Side-chain swaps in a nanobody against a bacterial DNA lyase

The target is a DNA-(apurinic or apyrimidinic site) lyase from Bacillota, an enzyme of DNA repair. The chain used here may be just one domain of it.

Target sequence: MKVDFVDGNIIVTDVECFSLALSLDCGQAFRWRQNAGVWRGVVKDKELFVSQEKEKLIFYNLKKDDLPFWIKYFDLERDYRGILDTLMCDESLNTACREYYGIRILRQEPWEALCSFIISSNNNIPRIKGIIERLCRLFGNRISEEAWAFPTVKQLSHLSPEDLAPIRAGFRSKYIVDAVQKINKEEVSLERIKGLAYEDAKLELMKIKGVGEKVADCALLYGFNYLETFPKDVWVKRVLSELYPEGLPECVNGYKGIAQQYLFHWRRNRTN

Starting nanobody sequence: EVQLVESGGGLVQAGGSLRLSCVASGIDIRRSLMAWYRQPPGNERDWVATIAGGITQYADSVKGRFTVSRDNAKNTLYLQMNSLEPEDTATYYCWDLLRKIWGQGTLVTVSS

Computed backbone of the complex, before any changes:
């Protein structure tokens, strides 16, 4: 990758095996929108305007010191070409990886990922995006005229489920409050999870009401970069029953989360 | 405080050329995300082109015929429109993507 600074913009060239559009619109993140050829999103307290033209990423009005944050967020330094070549040993994965070439697992903030996937329970993407937008507008810090940071655990620490009624999350409000309380009391520690083996990290997250195996696995995959994690939703379960009744092929070992993202997106975009 | 004023619209024959201007005040267009949109009669606004820091993008319908540019000294955005067709008839707006501010628009009519 080469980096150039032009009129307050940062241009990153020679970006291989990455699609901005596919990575931002494959069901892993809920705070990105495209308008006028430009993607806009907020991660933590940072607003970004970004576009892609082939192997060139354009970061608009981005300070040099903030670039490392986004290089990490988009996981641009990982050898995805080598990983996908390994996954393509399997015929079905080869098809999914070629069709959706360039999806990367985003390195999301732990709390934001956990909270977002609690909200995702028994829900659809447009409703998830609406709930998260209202949560951020009502309880997050305003960072620009039309952007709000994701509210921190501390900012939510004194709220009851009833205080969350305006975000219209329904039964999920009590699970958000339970997560906030357990993290604030250190019964669940997001920092400790970073150092735990997968099984122990999963058990820690599942202490939270409403956090079952699927939500815990999503949080670990997207918020903690546990790439061996394999979240199972209805689409992934269909793929397993249709294509892998004897189990996943050995070539996915170490990268089950990446394999899952390609299979999920591929199956979800097919008829029947 | 922020204002965008388009000019240069008018009546032009098919195959002709026209250059639109958008004068900005209250912002520095050099560091802004600027776009041109157009609204054909009775229709929604359609994206035409985007410019930021010398990087340009175009809608497929105008690629190769239209060029967006800027003059930093005059804080002015331009849209050079060549090989105009009757379907290019629209009110053309400049747009500040970051601040979500529209100009007043300038009418372009392309006659056959």
């Amino acid at each position: 990758m080469k980096v150039d600074f032009v009129d307050g913009n940062i241009i990153v060239t020679d970006v291989e095996c990455f699609s901005l559009a596919l990575s931002l619109d494959c069901g892993q993140a809920f705070r990105w929108r495209q308008n006028a050829g430009v993607w806009r999103g907020v991660v933590k307290d940072k607003e970004l305007f970004v576009s892609q033209e082939k192997e060139k990423l354009i970061f608009y009005n981005l300070k040099k010191d903030d670039l490392p944050f986004w290089i990490k967020y988009f996981d641009l330094e990982r050898d995805y070409r080598g990983i996908l070549d390994t996954l393509m040993c399997d015929e079905s994965l080869n098809t999914a990886c070629r069709e959706y070439y360039g999806i990367r697992i985003l390195r999301q903030e732990p709390w934001e990922a956990l909270c977002s996937f609690i909200i995702s329970s028994n829900n659809n993407i447009p409703r998830i995006k609406g709930i998260i937008e209202r949560l951020c507008r009502l309880f997050g810090n305003r960072i620009s005229e039309e952007a709000w940071a994701f509210p921190t655990v501390k900012q939510l620490s004194h709220l009851s489920p009833e205080d969350l009624a305006p975000i219209r999350a329904g039964f999920r409000s009590k699970y958000i409050v339970d997560a906030v309380q357990k993290i604030n009391k250190e019964e669940v520690s997001l920092e400790r999870i970073k150092g735990l083996a997968y099984e122990d990290a999963k058990l820690e997250l599942m202490k939270i009401k409403g956090v079952g195996e699927k939500v815990a696995d999503c949080a670990l995959l997207y918020g903690f970069n546990y790439l061996e994690t394999f979240p199972k939703d209805v689409w992934v379960k269909r793929v397993l029953s249709e294509l892998y009744p004897e189990g996943l092929p050995e070539c996915v070992n170490g990268y089950k989360g990446i394999a899952q993202q390609y299979l999920f997106h591929w199956r979800r975009n097919r008829t029947n | 405080e922020v204002q965008l004023v388009e000019s240069g619209g008018g009546l032009v024959q098919a195959g002709g050329s026209l250059r639109l201007s958008c004068v900005a005040s209250g912002i520095d267009i050099r560091r802004s995300l600027m776009a041109w949109y157009r609204q054909p009669p009775g229709n929604e606004r359609d994206w035409v082109a985007t410019i930021a820091g010398g990087i340009t993008q175009y809608a497929d319908s105008v690629k190769g015929r239209f060029t967006v540019s800027r003059d930093n000294a005059k804080n002015t955005l331009y849209l050079q429109m060549n090989s105009l067709e009757p379907e290019d008839t629209a009110t053309y707006y400049c747009w500040d993507l970051l601040r979500k501010i529209w100009g007043q628009g300038t009418l372009v009519t392309v006659s056959s």

Residues are numbered sequentially along each chain, not by an antibody scheme. The site on the target is made of strands and nearby loops. The strands supply nonpolar V6, I11, V38, F49 and I58, along with polar or charged N9, R33, N35, R40, S51, Q52 and E53. The loops add D7, G8, A36, G37, Y60, N61, E145 and E146.

All structures and outcomes here are computed predictions, and nothing is measured in a lab. The starting nanobody meets the site with all three binding loops (CDR1, CDR2 and CDR3) and several framework residues. Each trial makes one or more swaps in the best design so far, called the baseline.

Trial 1. I55Y, in CDR2, is predicted to leave the nanobody binding less tightly. In the baseline, I55 rests against the target's I11 and I58, a match of greasy, branched side chains. Tyrosine is longer and ends in a polar hydroxyl, so it may fit that patch poorly. This is only an inference, because the variant has no reliable modelled pose. The swap is dropped.

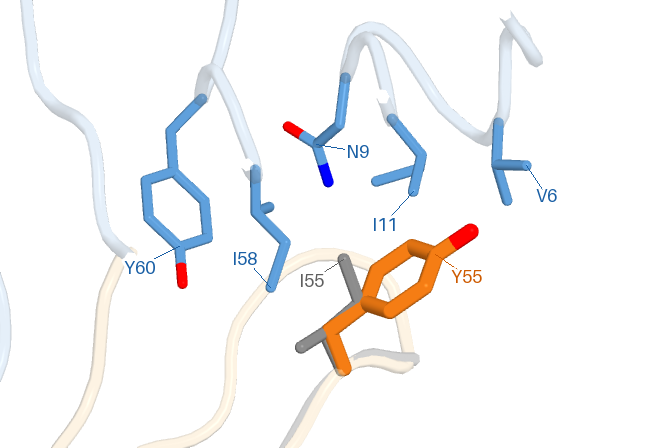
I55Y near the target's V6, N9, I11, I58 and Y60, with the old side chain in gray, the new one in orange and target residues in blue. Here and below, any dashes link polar atoms that lie close in one sampled model; some don't hold up in repeat predictions, and the text doesn't count them.

Trial 2. For R30T/L33M, both in CDR1, predicted binding falls below the baseline. R30 lies against the target's D7, while L33 sits on the nonpolar cluster of V38, F49 and Y60. Threonine removes a charge, and methionine trades a branched side chain for a more flexible one. With no trustworthy pose and two swaps at once, neither can be singled out, and neither is kept.

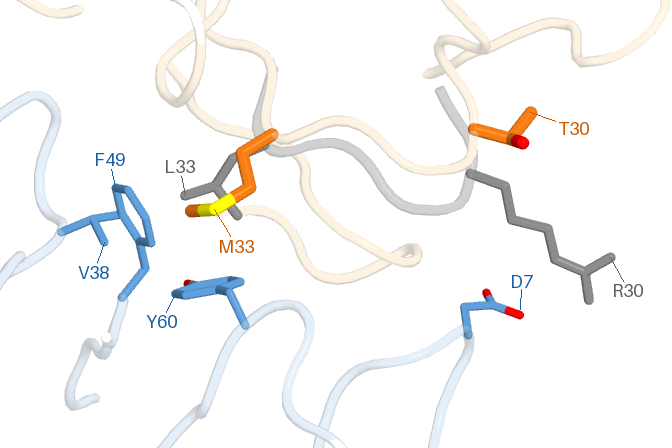
R30T/L33M with the target's D7, V38, F49 and Y60.

Trial 3. R30K makes about no difference to predicted engagement of the target. Lysine preserves the positive charge that arginine holds near the target's D7, so the swap is chemically mild. The variant's placement is too uncertain to show whether that contact survives. The baseline stays as it is.

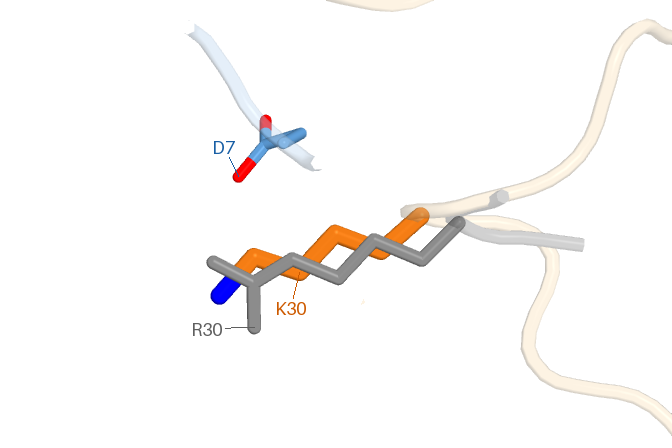
R30K with the target's D7.

Trial 4. G53D/L98I, in CDR2 and CDR3, is expected to loosen binding. G53 only grazes the target's V6, D7 and N9, and L98 leans on its F49. Aspartate could crowd the first spot and bring like charge near D7, while isoleucine branches closer to the backbone and could meet F49 differently. No dependable pose is available to test either idea, and the pair is discarded.

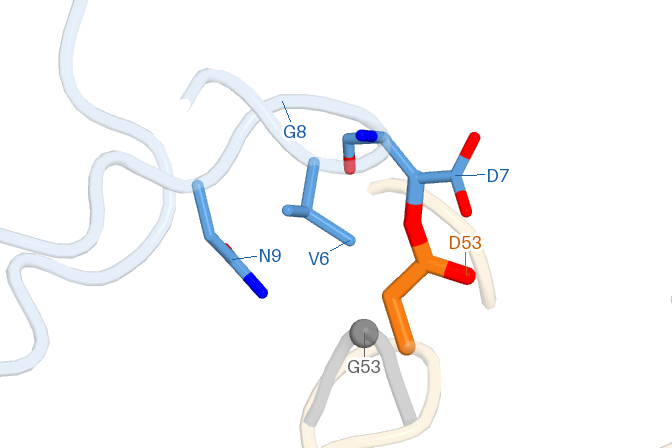
G53D with the target's V6, D7, G8 and N9.

Trial 5. With A52S/Q57K, both in CDR2, predicted binding gains over the baseline. S52 keeps alanine's contact with the target's Y60 and adds a hydrogen bond to N9. Position 57 gives up glutamine's hydrogen bond to the target's S51, but the lysine lies against G37 and forms a salt bridge with E53. Each swap finds a suitable polar partner, so either or both may account for the gain. This variant becomes the baseline.

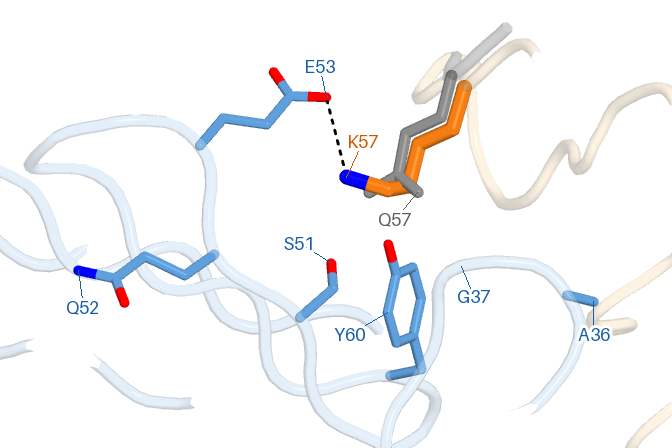
Q57K with the target's A36, G37, S51, Q52, E53 and Y60.

Trial 6. R30Y leaves predicted engagement about unchanged. In this baseline R30 only brushes the target's D7, and tyrosine does the same. Since both lysine and an uncharged aromatic ring are tolerated, position 30 seems to contribute little. That makes L33M the likelier cause of the loss in trial 2, though it is not tested alone. The baseline keeps R30.

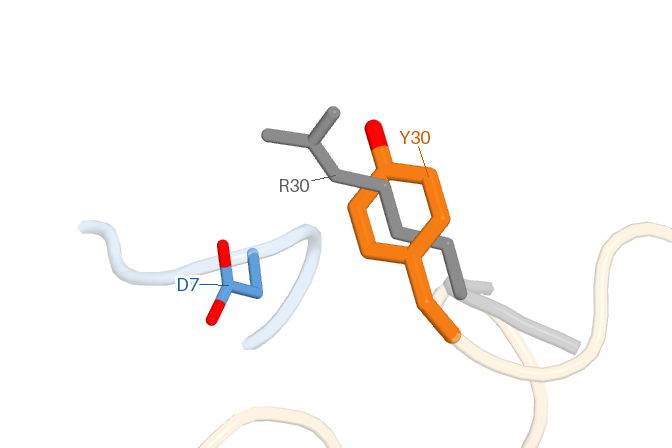
R30Y with the target's D7.

Trial 7. S52Y, in CDR2, probably weakens binding, going by the prediction. Serine's hydrogen bond to the target's N9 disappears, and the tyrosine instead presses against N9, Y60 and N61, hydrogen bonding to N61. Elsewhere, the binder's K57 gains a hydrogen bond to the target's Q52 backbone and L97 reaches F49, but framework R70 loses its salt bridge with the target's D7. The large ring may shift the whole nanobody, at a cost that the new contacts do not repay. S52 stays.

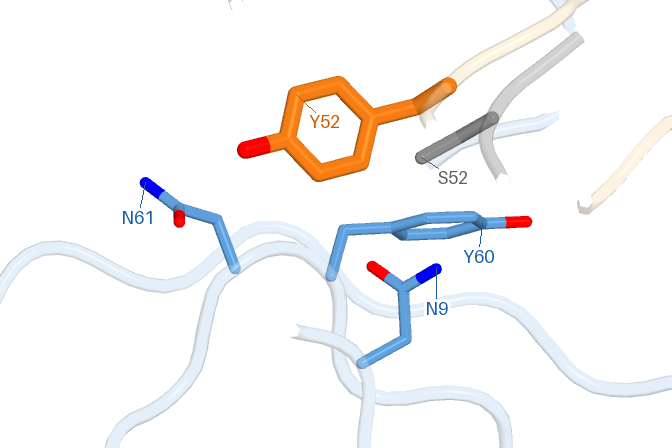
S52Y with the target's N9, Y60 and N61.

Trial 8. For G54S, also in CDR2, the computed result is better binding than the baseline. Glycine has no consistent contact with the target, and serine only skims D7. So faint a contact does not explain the gain, although serine may restrict the loop's flexibility. The swap is carried forward.

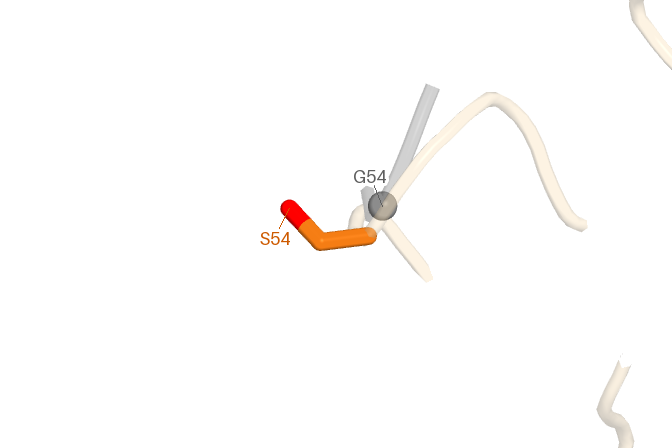
G54S, with no target residue close enough to be drawn.

Trial 9. A35W/L97F, in CDR1 and CDR3, brings a large loss in predicted engagement. The binder's A35 just reaches the target's A36, and L97 nestles against A36 and V38. Both swaps add aromatic bulk around the same small target residue, so crowding is a plausible cause. The variant has no reliable pose, and the two effects cannot be separated. Both swaps are dropped.

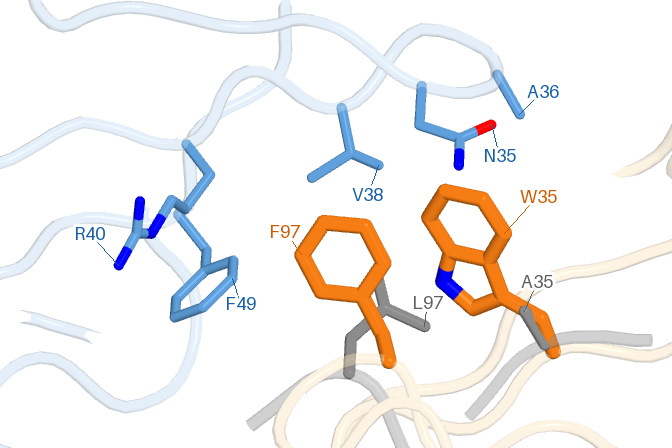
A35W/L97F with the target's N35, A36, V38, R40 and F49.

Trial 10. R99K, in CDR3, is predicted to make the nanobody bind more tightly. Arginine and lysine each make only glancing contact with the target's E145. Both offer positive charge to this acidic loop, and the contacts do not reveal why lysine is favored. K99 joins the baseline.

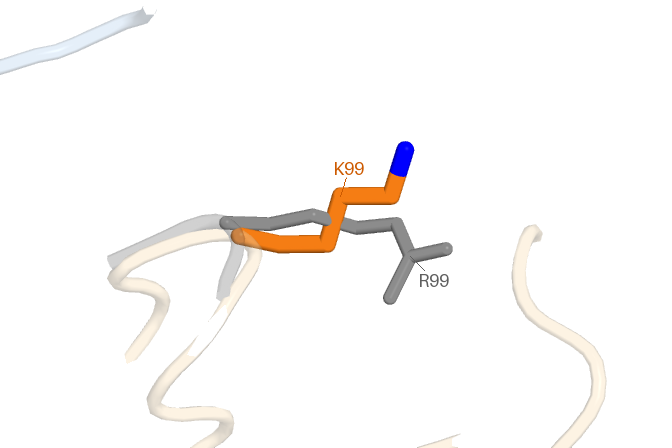
R99K, with no target residue close enough to be drawn.

Trial 11. For L97V, in CDR3, modelled binding comes out below the baseline. The shorter valine loses leucine's contacts with the target's A36 and V38 and touches F49 instead. The binder's I55 gains contact with the target's I11, but that does not make up the difference. Leucine's length and shape seem to suit the surface around A36 and V38, a reading also consistent with trial 9. L97 stays.

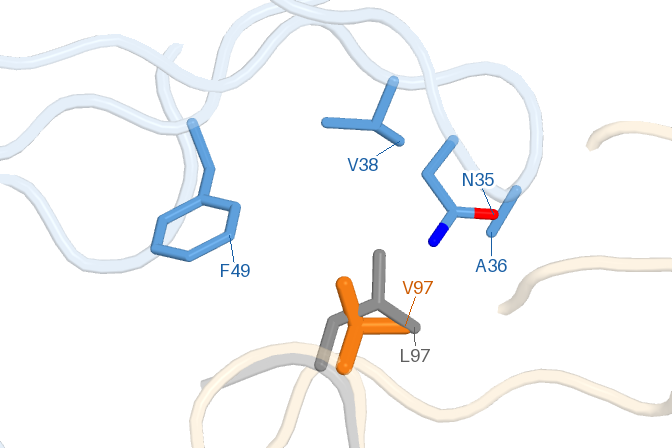
L97V with the target's N35, A36, V38 and F49.

Trial 12. K57N, in CDR2, lowers predicted engagement. Lysine lies along the target's G37 and pairs with E53, whereas the short, neutral asparagine hardly reaches G37 and cannot form a salt bridge. The binder's I55 again picks up the target's I11. The loss probably reflects reduced reach, the missing charge or both, and the baseline keeps K57.

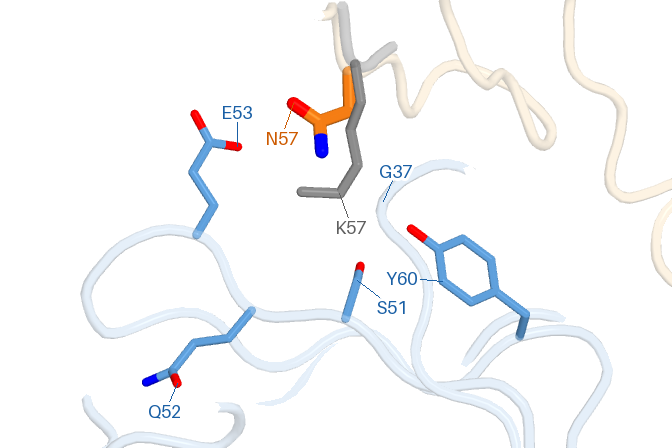
K57N with the target's G37, S51, Q52, E53 and Y60.

Trial 13. L98Y, in CDR3, is expected to tighten binding. Tyrosine meets the same target residues as leucine, F49 and N61, and its ring may cover them more fully. In CDR2, S54 gains a hydrogen bond to the target's D7, and I55 contacts I11. That last contact also appears in trials 11 and 12, so it is a poor explanation on its own. The gain may be partly indirect, and Y98 enters the baseline.

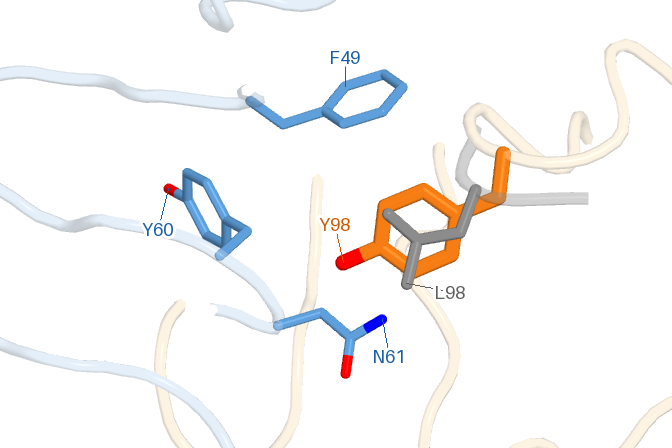
L98Y with the target's F49, Y60 and N61.

Trial 14. For K57E, predicted binding falls far below the baseline. Lysine lies against the target's G37 and S51 and forms a salt bridge with E53. Glutamate touches I58 instead and places a negative charge near E53. The binder's W47, S52 and I55 gain contacts with the target's A36, N9 and V6, respectively, without rescuing it. Neutral asparagine costs less than this reversal, which suggests that repulsion adds to the loss of attraction. The swap is discarded.

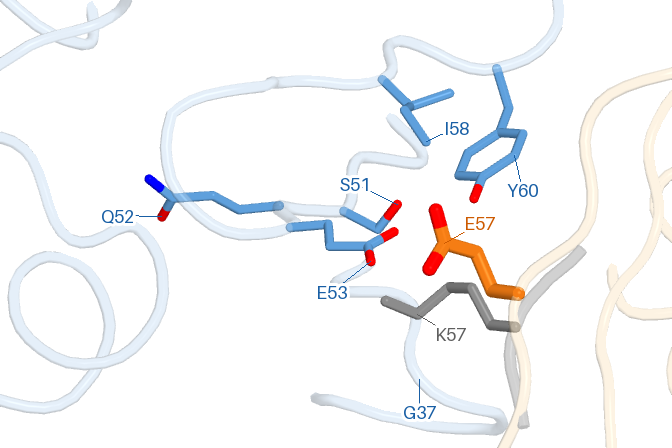
K57E with the target's G37, S51, Q52, E53, I58 and Y60.

Trial 15. R30K/S32R/Y98P/K100E improves predicted engagement. The two CDR1 positions, 30 and 32, have no steady target contact before or after. In CDR3, proline gives up tyrosine's contacts with the target's F49 and N61, but its backbone hydrogen bonds to R40. K100 sits unfavorably near that same arginine while touching the target's E146. E100 instead forms salt bridges with R33 and R40, though it now has like charge near E146. Elsewhere, the binder's R31, W47 and S52 gain hydrogen bonds involving backbone atoms with the target's N61, A36 and N9, respectively, while K57 loses its salt bridge with E53. The better charge match at position 100 is an appealing explanation, but no variant isolates it. All four swaps are kept.

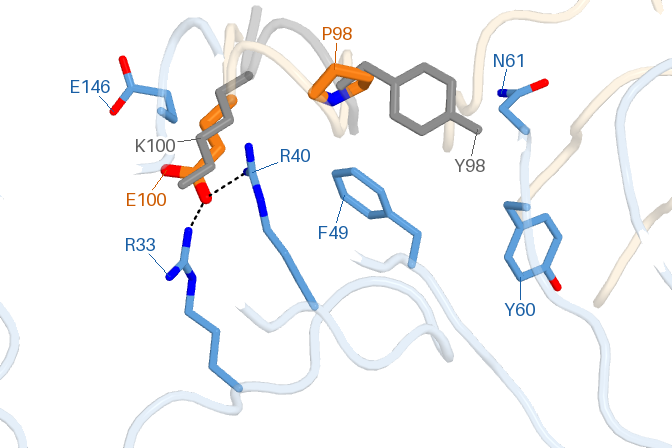
Y98P/K100E with the target's R33, R40, F49, Y60, N61 and E146.

The best design overall is the one from trial 15, which differs from the start by R30K/S32R/A52S/G54S/Q57K/L98P/R99K/K100E. It is predicted to bind far better than the starting nanobody, and its interface is modelled with confidence.

Final nanobody sequence: EVQLVESGGGLVQAGGSLRLSCVASGIDIKRRLMAWYRQPPGNERDWVATISGSITKYADSVKGRFTVSRDNAKNTLYLQMNSLEPEDTATYYCWDLPKEIWGQGTLVTVSS

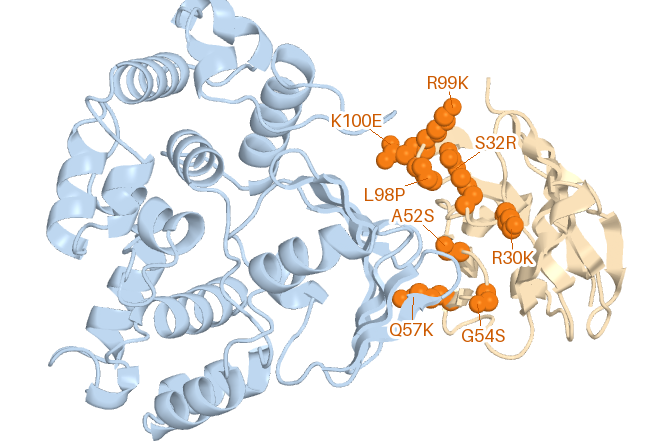
The whole final complex, with the target in pale blue, the binder in pale orange and the side chains that differ from the start as orange spheres.

For this target, the predictions favor aliphatic side chains of moderate size on the nonpolar patches. The binder's L33 covers the target's V38, F49 and Y60, I55 meets I11 and I58, and L97 fits against A36 and V38. Framework Y37 and W47, with T50 of CDR2, hydrogen bond to the backbone of the target's A36, though no trial tests them. Small polar residues suit CDR2, where S52 and S54 end up hydrogen bonded to the target's N9 and D7.

The predictions also favor matching charge locally. Lysine is preferred at binder position 57, near the target's E53, even though the final model lacks their salt bridge, and at position 99 beside E145. Glutamate at 100 pairs with the target's R33 and R40, with support only from a combined trial. Position 98 can work through tyrosine packing or, in that same combination, a proline backbone contact, and position 30 is tolerant.

The predictions argue against tyrosine at binder positions 52 and 55, valine at 97 and asparagine at 57. The swaps to avoid most are glutamate at 57 and the pairing of large aromatics at 35 and 97.